User: The target is lipoprotein signal peptidase from Betaproteobacteria: MRKLLLGLCIILIDQLSKSWVEKNIPFTEYLEINNFFKIVHFQNTGAAFSFLDSASGWQNNFFILLTLAILTYLIYLYRQNISSPYGSISIMLIISGAIGNLIDRFLNGHVTDFIYLHINEYYWPAFNVADSAITIGAIIYLLGLLKGKIK

The starting design is a 73-residue minibinder: MKDKEKKRKKQKKEFLKQQKEQEKEMKILPKIFAKKIKKSKNNPQLFLVYAIFYIQFLQMYLKILQMKKIIKQ

In silico complex, binder last:
């Protein structure tokens, strides 16, 4: 129940933030927030293989199918680890982020990336709330495995 | 009109420079996790988490390549 609310909040925050960016920041433009953070409007279709591409939609569909397969397994693992905070919180974060990006790919054909962090001239690739949830969840899950708290 | 075009070109040049620098770093990360996946084939839970990291960093790398192409236009 509490972890389901966490997941729903993450999906909501993810979708609201992406919607705001899509409405307010033109594609490939940015809003400077401070010396370390810009809000950009970049889109990820997975179409880097589009240098091969007469069928430009297939990469997005591939990631949809891959995500659905992973989600199915993650739901199973969540149920097996419900009593472990490392296991259940981490998996819920990953599920929530995966759903956030899945919604984008299904509805829009791309994932919106807008968090653009930097220190001076060094920029980390743009990402979003869903990506953050997946990465943080994966780190927590790995730490749980290494500490012997997930089994 | 002319000033707006010049600002747009400067912004595109800055983004392109940033994507090229990111490409160097993000080319390596999927390879690191591919190795970790290979070493974890007998542990399904470890395999899964390394696969998730691999997919995350691979998508990041692919986005960089895509944005380079789009910005160049």
């Amino acid at each position: 129940m509490r972890k389901l609310l966490l997941g729903l909040c993450i999906i909501l925050i993810d979708q609201l933030s992406k919607s705001w960016v899509e409405k307010n920041i033109p594609f490939t433009e940015y809003l400077e927030i401070n010396n370390f953070f810009k809000i950009v409007h970049f889109q990820n279709t997975g179409a880097a293989f589009s240098f091969l591409d007469s069928a430009s939609g297939w990469q997005n569909n591939f990631f949809i199918l891959l995500t659905l397969a992973i989600l199915t397994y993650l739901i199973y693992l969540y149920r097996q680890n419900i009593s472990s905070p490392y296991g259940s919180i981490s998996i819920m974060l990953i599920i929530s982020g995966a759903i956030g990006n899945l919604i984008d790919r299904f509805l829009n054909g791309h994932v919106t990336d807008f968090i653009y962090l930097h220190i001076n001239e060094y920029y980390w690739p743009a990402f979003n709330v869903a990506d953050s949830a997946i990465t943080i969840g994966a780190i927590i899950y790995l730490l749980g495995l290494l500490k012997g708290k997930i089994k | 009109m002319k000033d707006k075009e010049k600002k747009r070109k400067k912004q595109k040049k800055e983004f392109l420079k940033q994507q090229k620098e990111q490409e160097k770093e993000m080319k390596i990360l999927p390879k690191i996790f591919a190795k970790k996946i290979k070493k974890s084939k007998n542990n399904p839970q470890l395999f899964l988490v390394y696969a998730i990291f691999y997919i995350q960093f691979l998508q990041m790398y692919l986005k960089i390549l895509q944005m380079k192409k789009i910005i160049k236009q």

Where does it sit?

Reply: The binder's first helix lies against target strand residues Tyr30, Phe42 and Tyr116 and the loop around Trp124. Its second helix runs along the target's helices, passes target Asp131 and Asp113, and reaches the strand at Thr45. All structures and binding changes here are computational predictions, not observations.

User: Binder loop residues Lys41 and Asn42 make no stable contact. In the second helix, Met60 touches target Trp124 and Pro125, and Gln66 hydrogen-bonds to target Gln43 and Thr45. Does K41L+N42D+M60K+Q66E undermine what the baseline does well?

Reply: No, it keeps pace in the prediction, and the start remains the baseline. Lys60 forms salt bridges with target Asp113 and Asp131, but Glu66 sits near target Asp53, so repulsion may offset attraction.

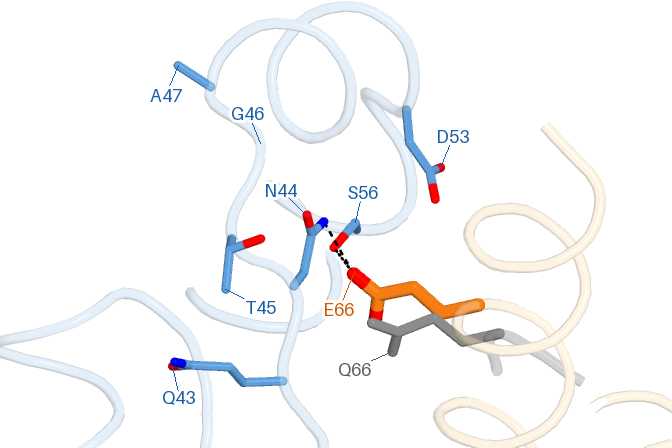
Q66E near target Asn44, Asp53 and Ser56, with the old side chain gray, the new orange and the target's residues blue. Each close-up shows one of several predicted models, with close polar atoms joined by dashes; the text counts only contacts that most of the models share.

User: Binder Leu29 grazes target Trp124, while Leu48 and Ile55 meet target Tyr73 and Leu66, respectively. Briefly: L29N+L48S+I55M and binding?

Reply: Greatly impairs it, as modelled. Ser48 hydrogen-bonds to target Tyr73 and Met55 retains its partner, but nearby packing against target Ile94 and Ala138 disappears. A small polar residue may suit this greasy surface poorly.

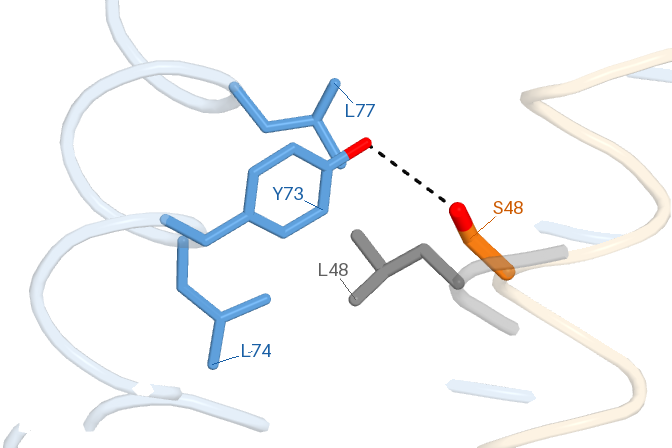
L48S beside target Tyr73, Leu74 and Leu77.

User: Binder Phe15 nestles among target Tyr30, Val40, Phe42 and Tyr116. Tyr50 touches target Leu142, and Phe57 target Trp124. Would F15Y+Y50D+F57Y be a stronger or weaker candidate?

Reply: Weaker, by prediction. Tyr15 shifts to target Phe27 and Phe42, while Asp50 and Tyr57 lack lasting partners. Added polarity may disrupt these hydrophobic contacts.

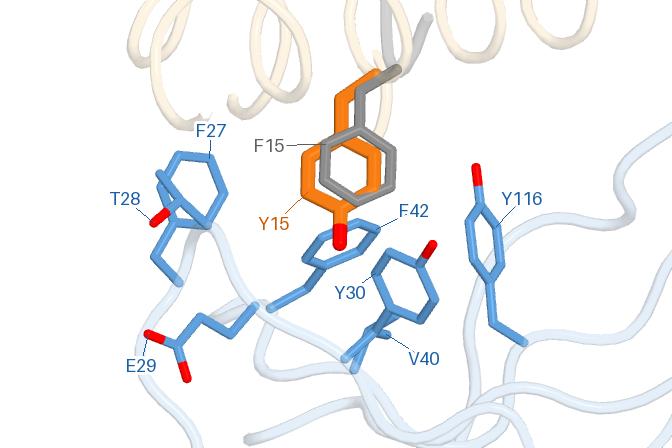
F15Y among target Phe27, Tyr30, Phe42 and Tyr116.

User: Binder Phe53 rests on target Ala138 and Ile139. Editing it along with Phe15, Phe57 and the hydrogen-bonding Gln66 gives F15A+F53L+F57M+Q66M. Does that improve complementarity?

Reply: No, predicted binding worsens sharply. The binder cannot be placed reliably, so new contacts are unknown. Removing aromatic rings from both helices plausibly costs too much packing.

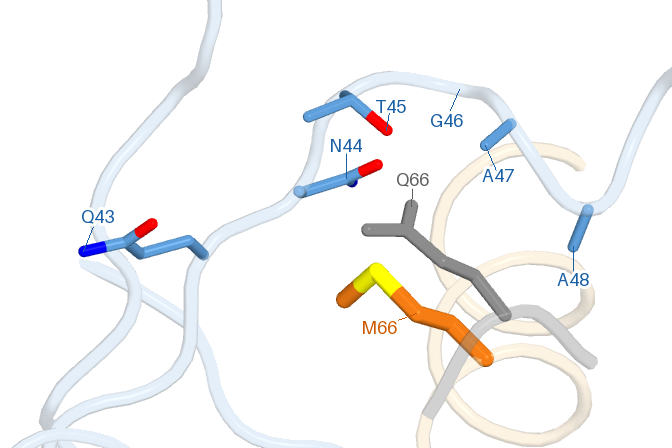
Q66M near target Gln43, Asn44 and Thr45.

User: Binder Gln11 touches target Tyr30, and Gln45 target Tyr141 and Leu145. Lys63, a turn from Gln66, pairs with target Asp113. Is binding preserved in Q11L+Q45W+K63L+Q66Y?

Reply: No, it's predicted to be much reduced. No dependable arrangement emerges to explain why, though bulky rings replacing glutamines could be hard to accommodate.

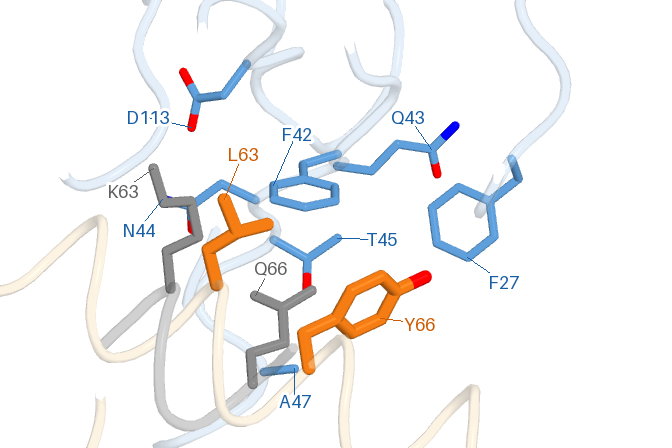
K63L and Q66Y near target Asn44, Thr45 and Asp113.

User: Along the first helix from Phe15, binder Gln22 hydrogen-bonds to target Tyr116 and Tyr123, and Met26 covers target Trp124 and Pro125. Is binding lost with F15M+Q22A+M26Q?

Reply: Yes, computed binding declines. Gln26 keeps the same partners, but Met15 retains only target Phe42, and Ala22 hardly reaches target Tyr123. Reduced packing and lost hydrogen bonds probably loosen this helix.

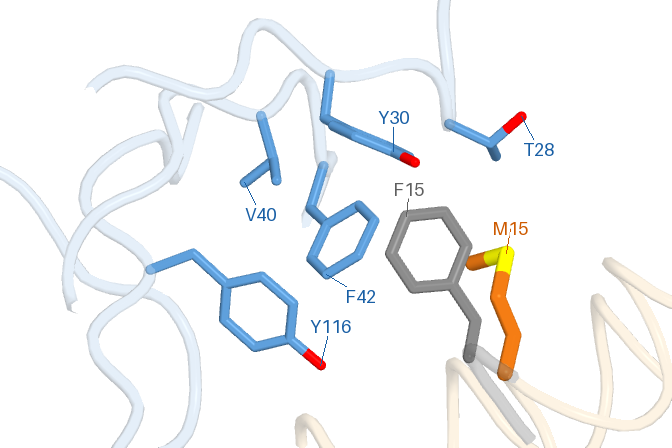
F15M among target Tyr30, Val40, Phe42 and Tyr116.

User: Q22D+L48F+F53V+K63I changes the binder's partners for target Tyr116, Tyr73, Ala138 and Asp113, respectively. Does it undermine the baseline?

Reply: Yes, severely, according to the prediction. Without a trustworthy bound structure, I can only infer that disturbing polar contacts and hydrophobic shape together is too much.

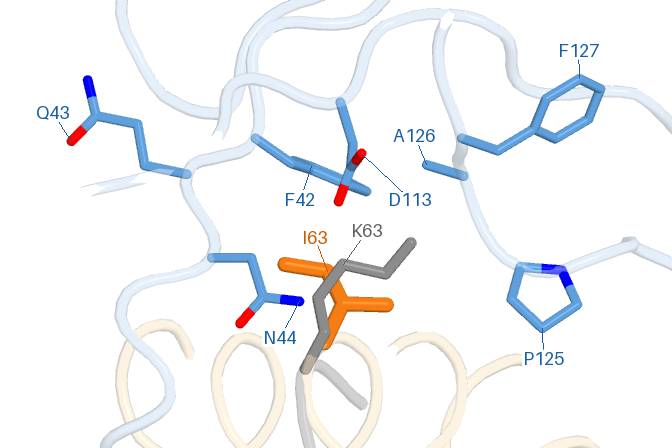
K63I near target Asn44, Asp113 and Ala126.

User: Binder Gln19 hydrogen-bonds to target Tyr116, Tyr50 meets target Leu142, and Met60 lies on target Trp124 and Pro125. Briefly: Q19F+Y50W+M60K and binding?

Reply: Improves it, as modelled, making this the baseline. Phe19 packs against target Phe42, Trp50 brushes target Leu142, and Lys60 bridges target Asp113 and Asp131. Aromatic packing and charge pairing may both help, though M60K also appeared in a variant that gained nothing.

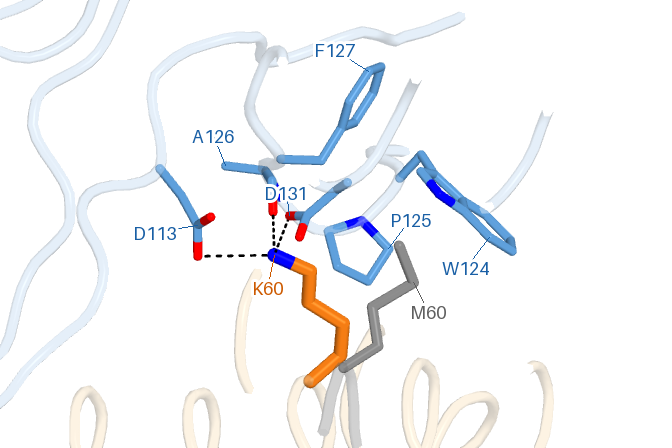
M60K beside target Asp113, Ala126, Phe127 and Asp131.

User: In the first helix, Gln11 touches target Tyr30, Gln12 target Thr28, and Gln18 target Tyr116 and Tyr123. Pro30 has no regular partner. Would Q11M+K12Q+Q18E+P30T be stronger or weaker? The residue touching Thr28 before the edit is Lys12.

Reply: Stronger, the prediction suggests, and it becomes the baseline. Glu18 hydrogen-bonds to both target Tyr116 and Tyr123, whose hydroxyls suit a carboxylate. Gln12 hydrogen-bonds to target Thr28, Met11 adds target Glu29, and Thr30 stays uninvolved. Together, these edits may anchor the helix better.

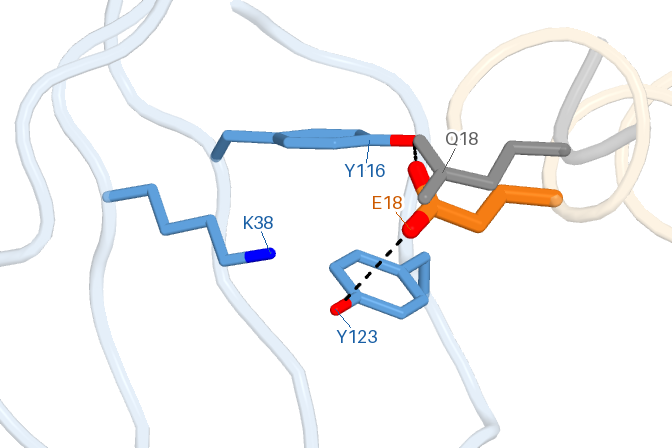
Q18E beside target Lys38, Tyr116 and Tyr123.

User: Binder Asn43, in the loop, and Leu58 make no stable contact, while Ile71 grazes target Thr28. Does N43D+L58F+I71M improve complementarity?

Reply: No, predicted binding is about unchanged, so the baseline stays. Met71 reaches target Thr28 and Phe42, perhaps too peripherally to matter, and the other two remain unengaged.

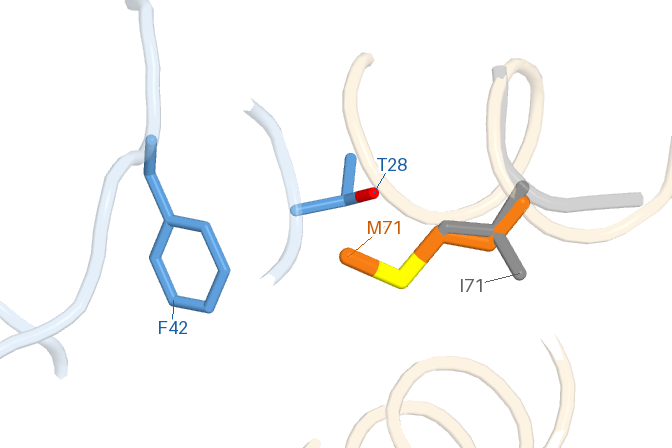
I71M beside target Thr28 and Phe42.

User: In the second helix, Phe53 covers target Ala138 and Ile139, Gln59 target Phe63, and Met67 target Phe27 and Phe42. Leu65 has no lasting partner. Is binding preserved in F53M+Q59H+L65R+M67K?

Reply: No, it's reduced in the model. His59 hydrogen-bonds to target Arg105, but Met53 only skims the target helix and Lys67 loses target Phe27. Lost packing probably outweighs the new bond.

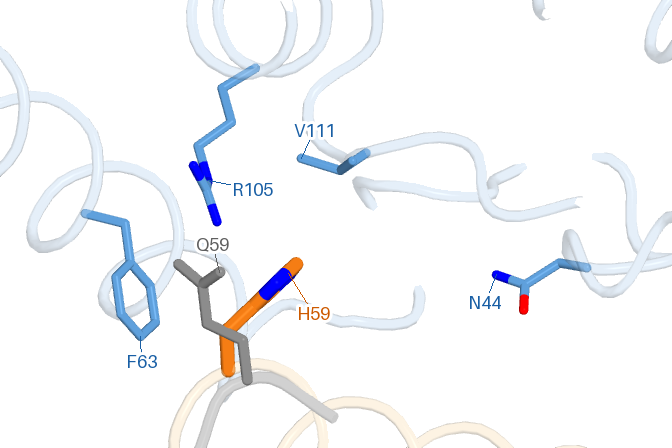
Q59H near target Phe63, Arg105 and Val111.

User: Binder Lys24 has no stable contact, Lys63 pairs with target Asp113, and Gln66 bonds to target Gln43 and Thr45. Is binding lost with K24I+K63M+Q66E?

Reply: No, it's predicted to be preserved, and the baseline stands. Met63 packs against target Phe42, Asn44 and Ala126, while Glu66 hydrogen-bonds to target Thr45 and Gly46. The lost salt bridge may be dispensable with binder Lys60 serving the same aspartate.

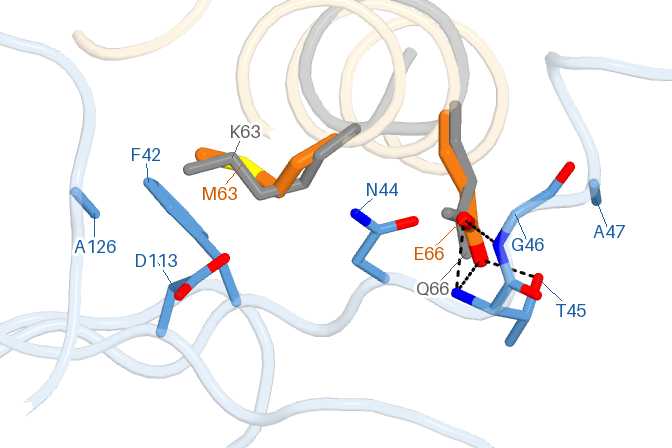
Q66E and K63M near target Phe42, Thr45, Gly46 and Asp113.

User: Binder Glu25 hydrogen-bonds to target Tyr122, Lys60 bridges the target aspartates, and Ile70 touches target Phe27. Does E25Q+K60V+I70V undermine the baseline?

Reply: No, it keeps pace in the model, without replacing it. Gln25 disengages, Val60 touches only target Pro125, and Val70 keeps its partner. The contacts don't explain this tolerance, but the Lys60 salt bridges appear inessential.

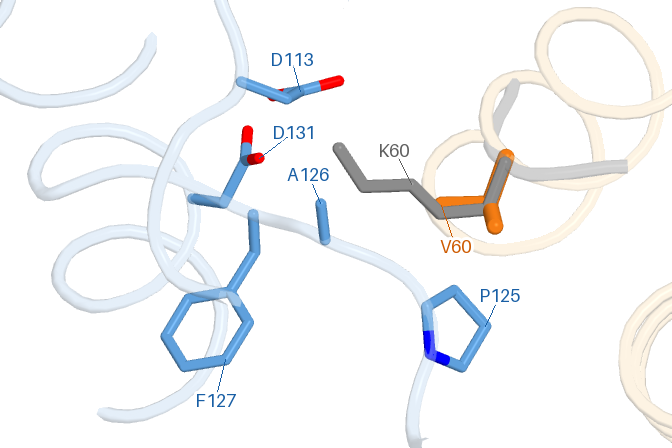
K60V near target Asp113, Pro125 and Asp131.

User: Binder Gln56 hydrogen-bonds to target Asp131 and Thr135. F15Q+E25D+Q56R+I70E changes it along with the partners of target Tyr30, Tyr122 and Phe27. Briefly, what happens to binding?

Reply: It's impaired, by prediction. Arg56 pairs with target Asp131, Glu70 bonds to target Thr45, and Asp25 keeps target Tyr122, but Gln15 scarcely reaches target Phe42. Polar contacts seemingly cannot make up for the ring's broad packing.

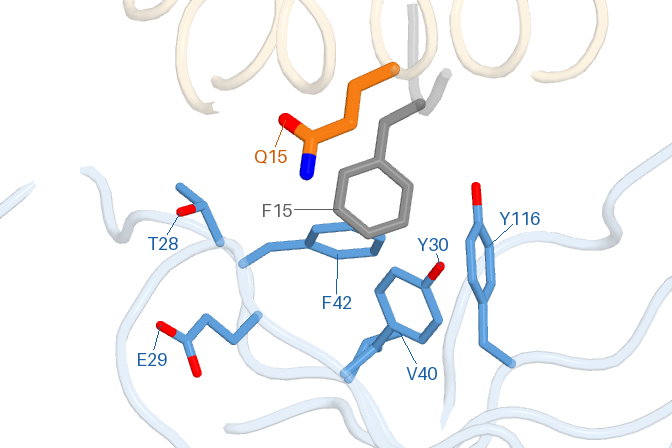
F15Q among target Tyr30, Val40, Phe42 and Tyr116.

User: Binder Leu46 brushes target Leu142 and Leu145, Gln59 meets target Phe63, and Gln66 bonds to target Gln43 and Thr45. Would L46I+Q59L+Q66H be stronger or weaker?

Reply: Neither; it's modelled as equivalent, so the baseline stays. Ile46 packs against target Leu145, Leu59 retains target Phe63, and His66 bonds to the backbone of target Ala47. These look like even exchanges.

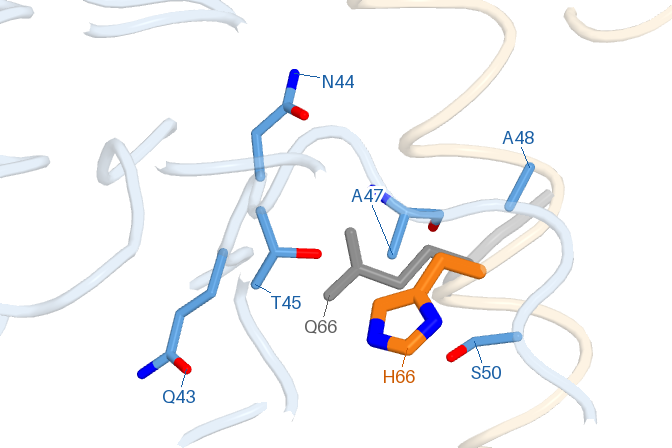
Q66H near target Gln43, Thr45 and Ala47.

User: Binder Glu18 bonds to target Tyr116 and Tyr123, while Phe57 and Ile64 touch target Trp124 and Pro125, respectively. Does E18V+F57Y+I64V improve complementarity?

Reply: No, computed binding worsens. Val18 touches target Tyr123, but its side chain cannot hydrogen-bond, and the shorter Val64 loses contact. Either could contribute, as could Tyr57, although it keeps its partner.

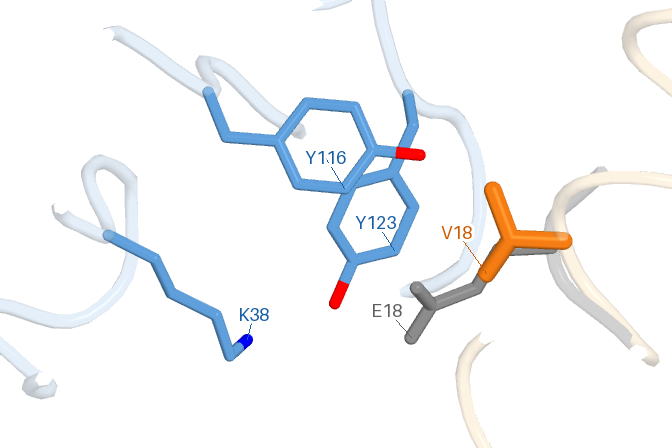
E18V beside target Lys38, Tyr116 and Tyr123.

User: Binder Gln22 and Met26 lie against target Pro125, Gln45 meets target Leu145 and Lys151, and Lys60 pairs with the target aspartates. Is binding preserved in Q22F+M26F+Q45E+K60E?

Reply: No, it's expected to fall steeply, and no reliable placement is found. Glu60 would plausibly repel target Asp113 and Asp131, while the new rings might crowd the target loop.

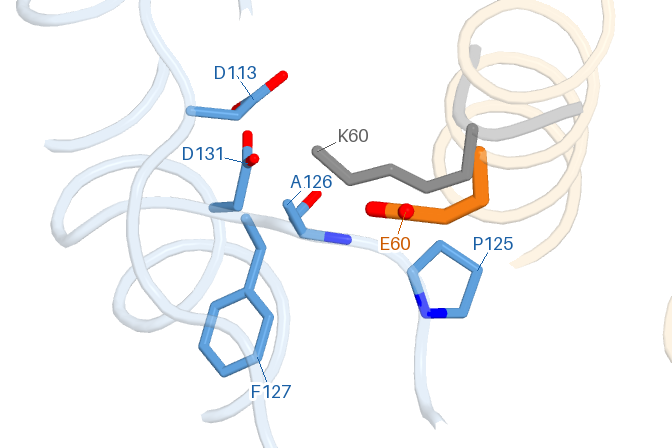
K60E near target Asp113, Phe127 and Asp131.

User: Binder Gln45, Val49 and Phe53 follow the target helix from Leu145 to Ala138, and Ile64 touches target Pro125. Is binding lost with Q45N+V49I+F53S+I64E?

Reply: Yes, predicted binding declines. Asn45 hydrogen-bonds to target Tyr73, and Ile49 packs against target Ala138 and Tyr141. Ser53 and Glu64 make only glancing contact, suggesting a costly loss of hydrophobic coverage.

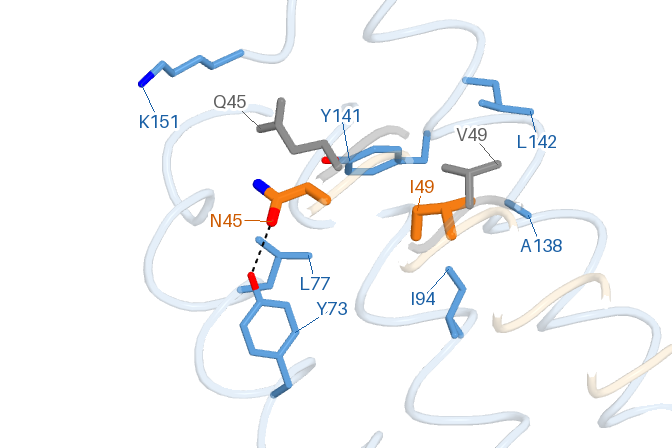
V49I and Q45N near target Tyr73, Leu77, Ala138 and Tyr141.

User: Which design is best overall?

Reply: The best predicted design carries Q19F+Y50W+M60K and Q11M+K12Q+Q18E+P30T: MKDKEKKRKKMQKEFLKEFKEQEKEMKILTKIFAKKIKKSKNNPQLFLVWAIFYIQFLQKYLKILQMKKIIKQ

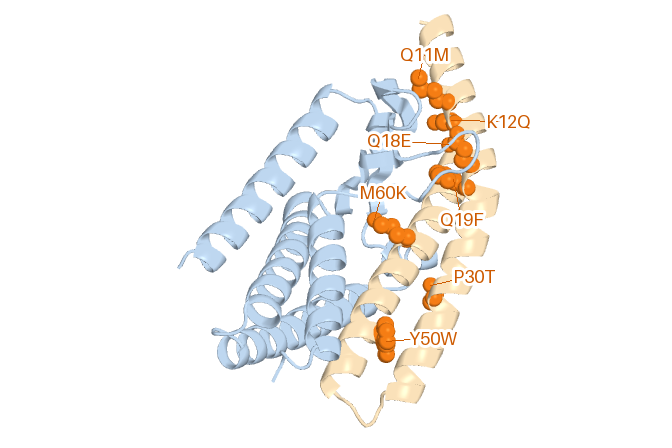
The whole final complex, with the target pale blue, the binder pale orange and side chains differing from the start as orange spheres.

User: What does this target want from a binder?

Reply: On the binder's first helix, the predictions favor phenylalanines at 15 and 19 against the patch around target Phe42, with hydrogen-bonding Glu18 and Gln22 facing target Tyr116 and Tyr123. On the second, they favor hydrophobic Leu48 and Phe53 against the target's helices, and Phe57 and Ile64 against target Trp124 and Pro125. Because edits come in groups, each assignment is an inference.

Binder lysines at 60 and 63 suit the target's aspartates, though variants with either Val60 or Met63 hold level, and position 66 accepts several hydrogen-bonding side chains. The predictions argue against replacing binder Phe15 or Phe53, putting small or polar residues on the hydrophobic patches, and pointing an acidic residue at target Asp113 and Asp131.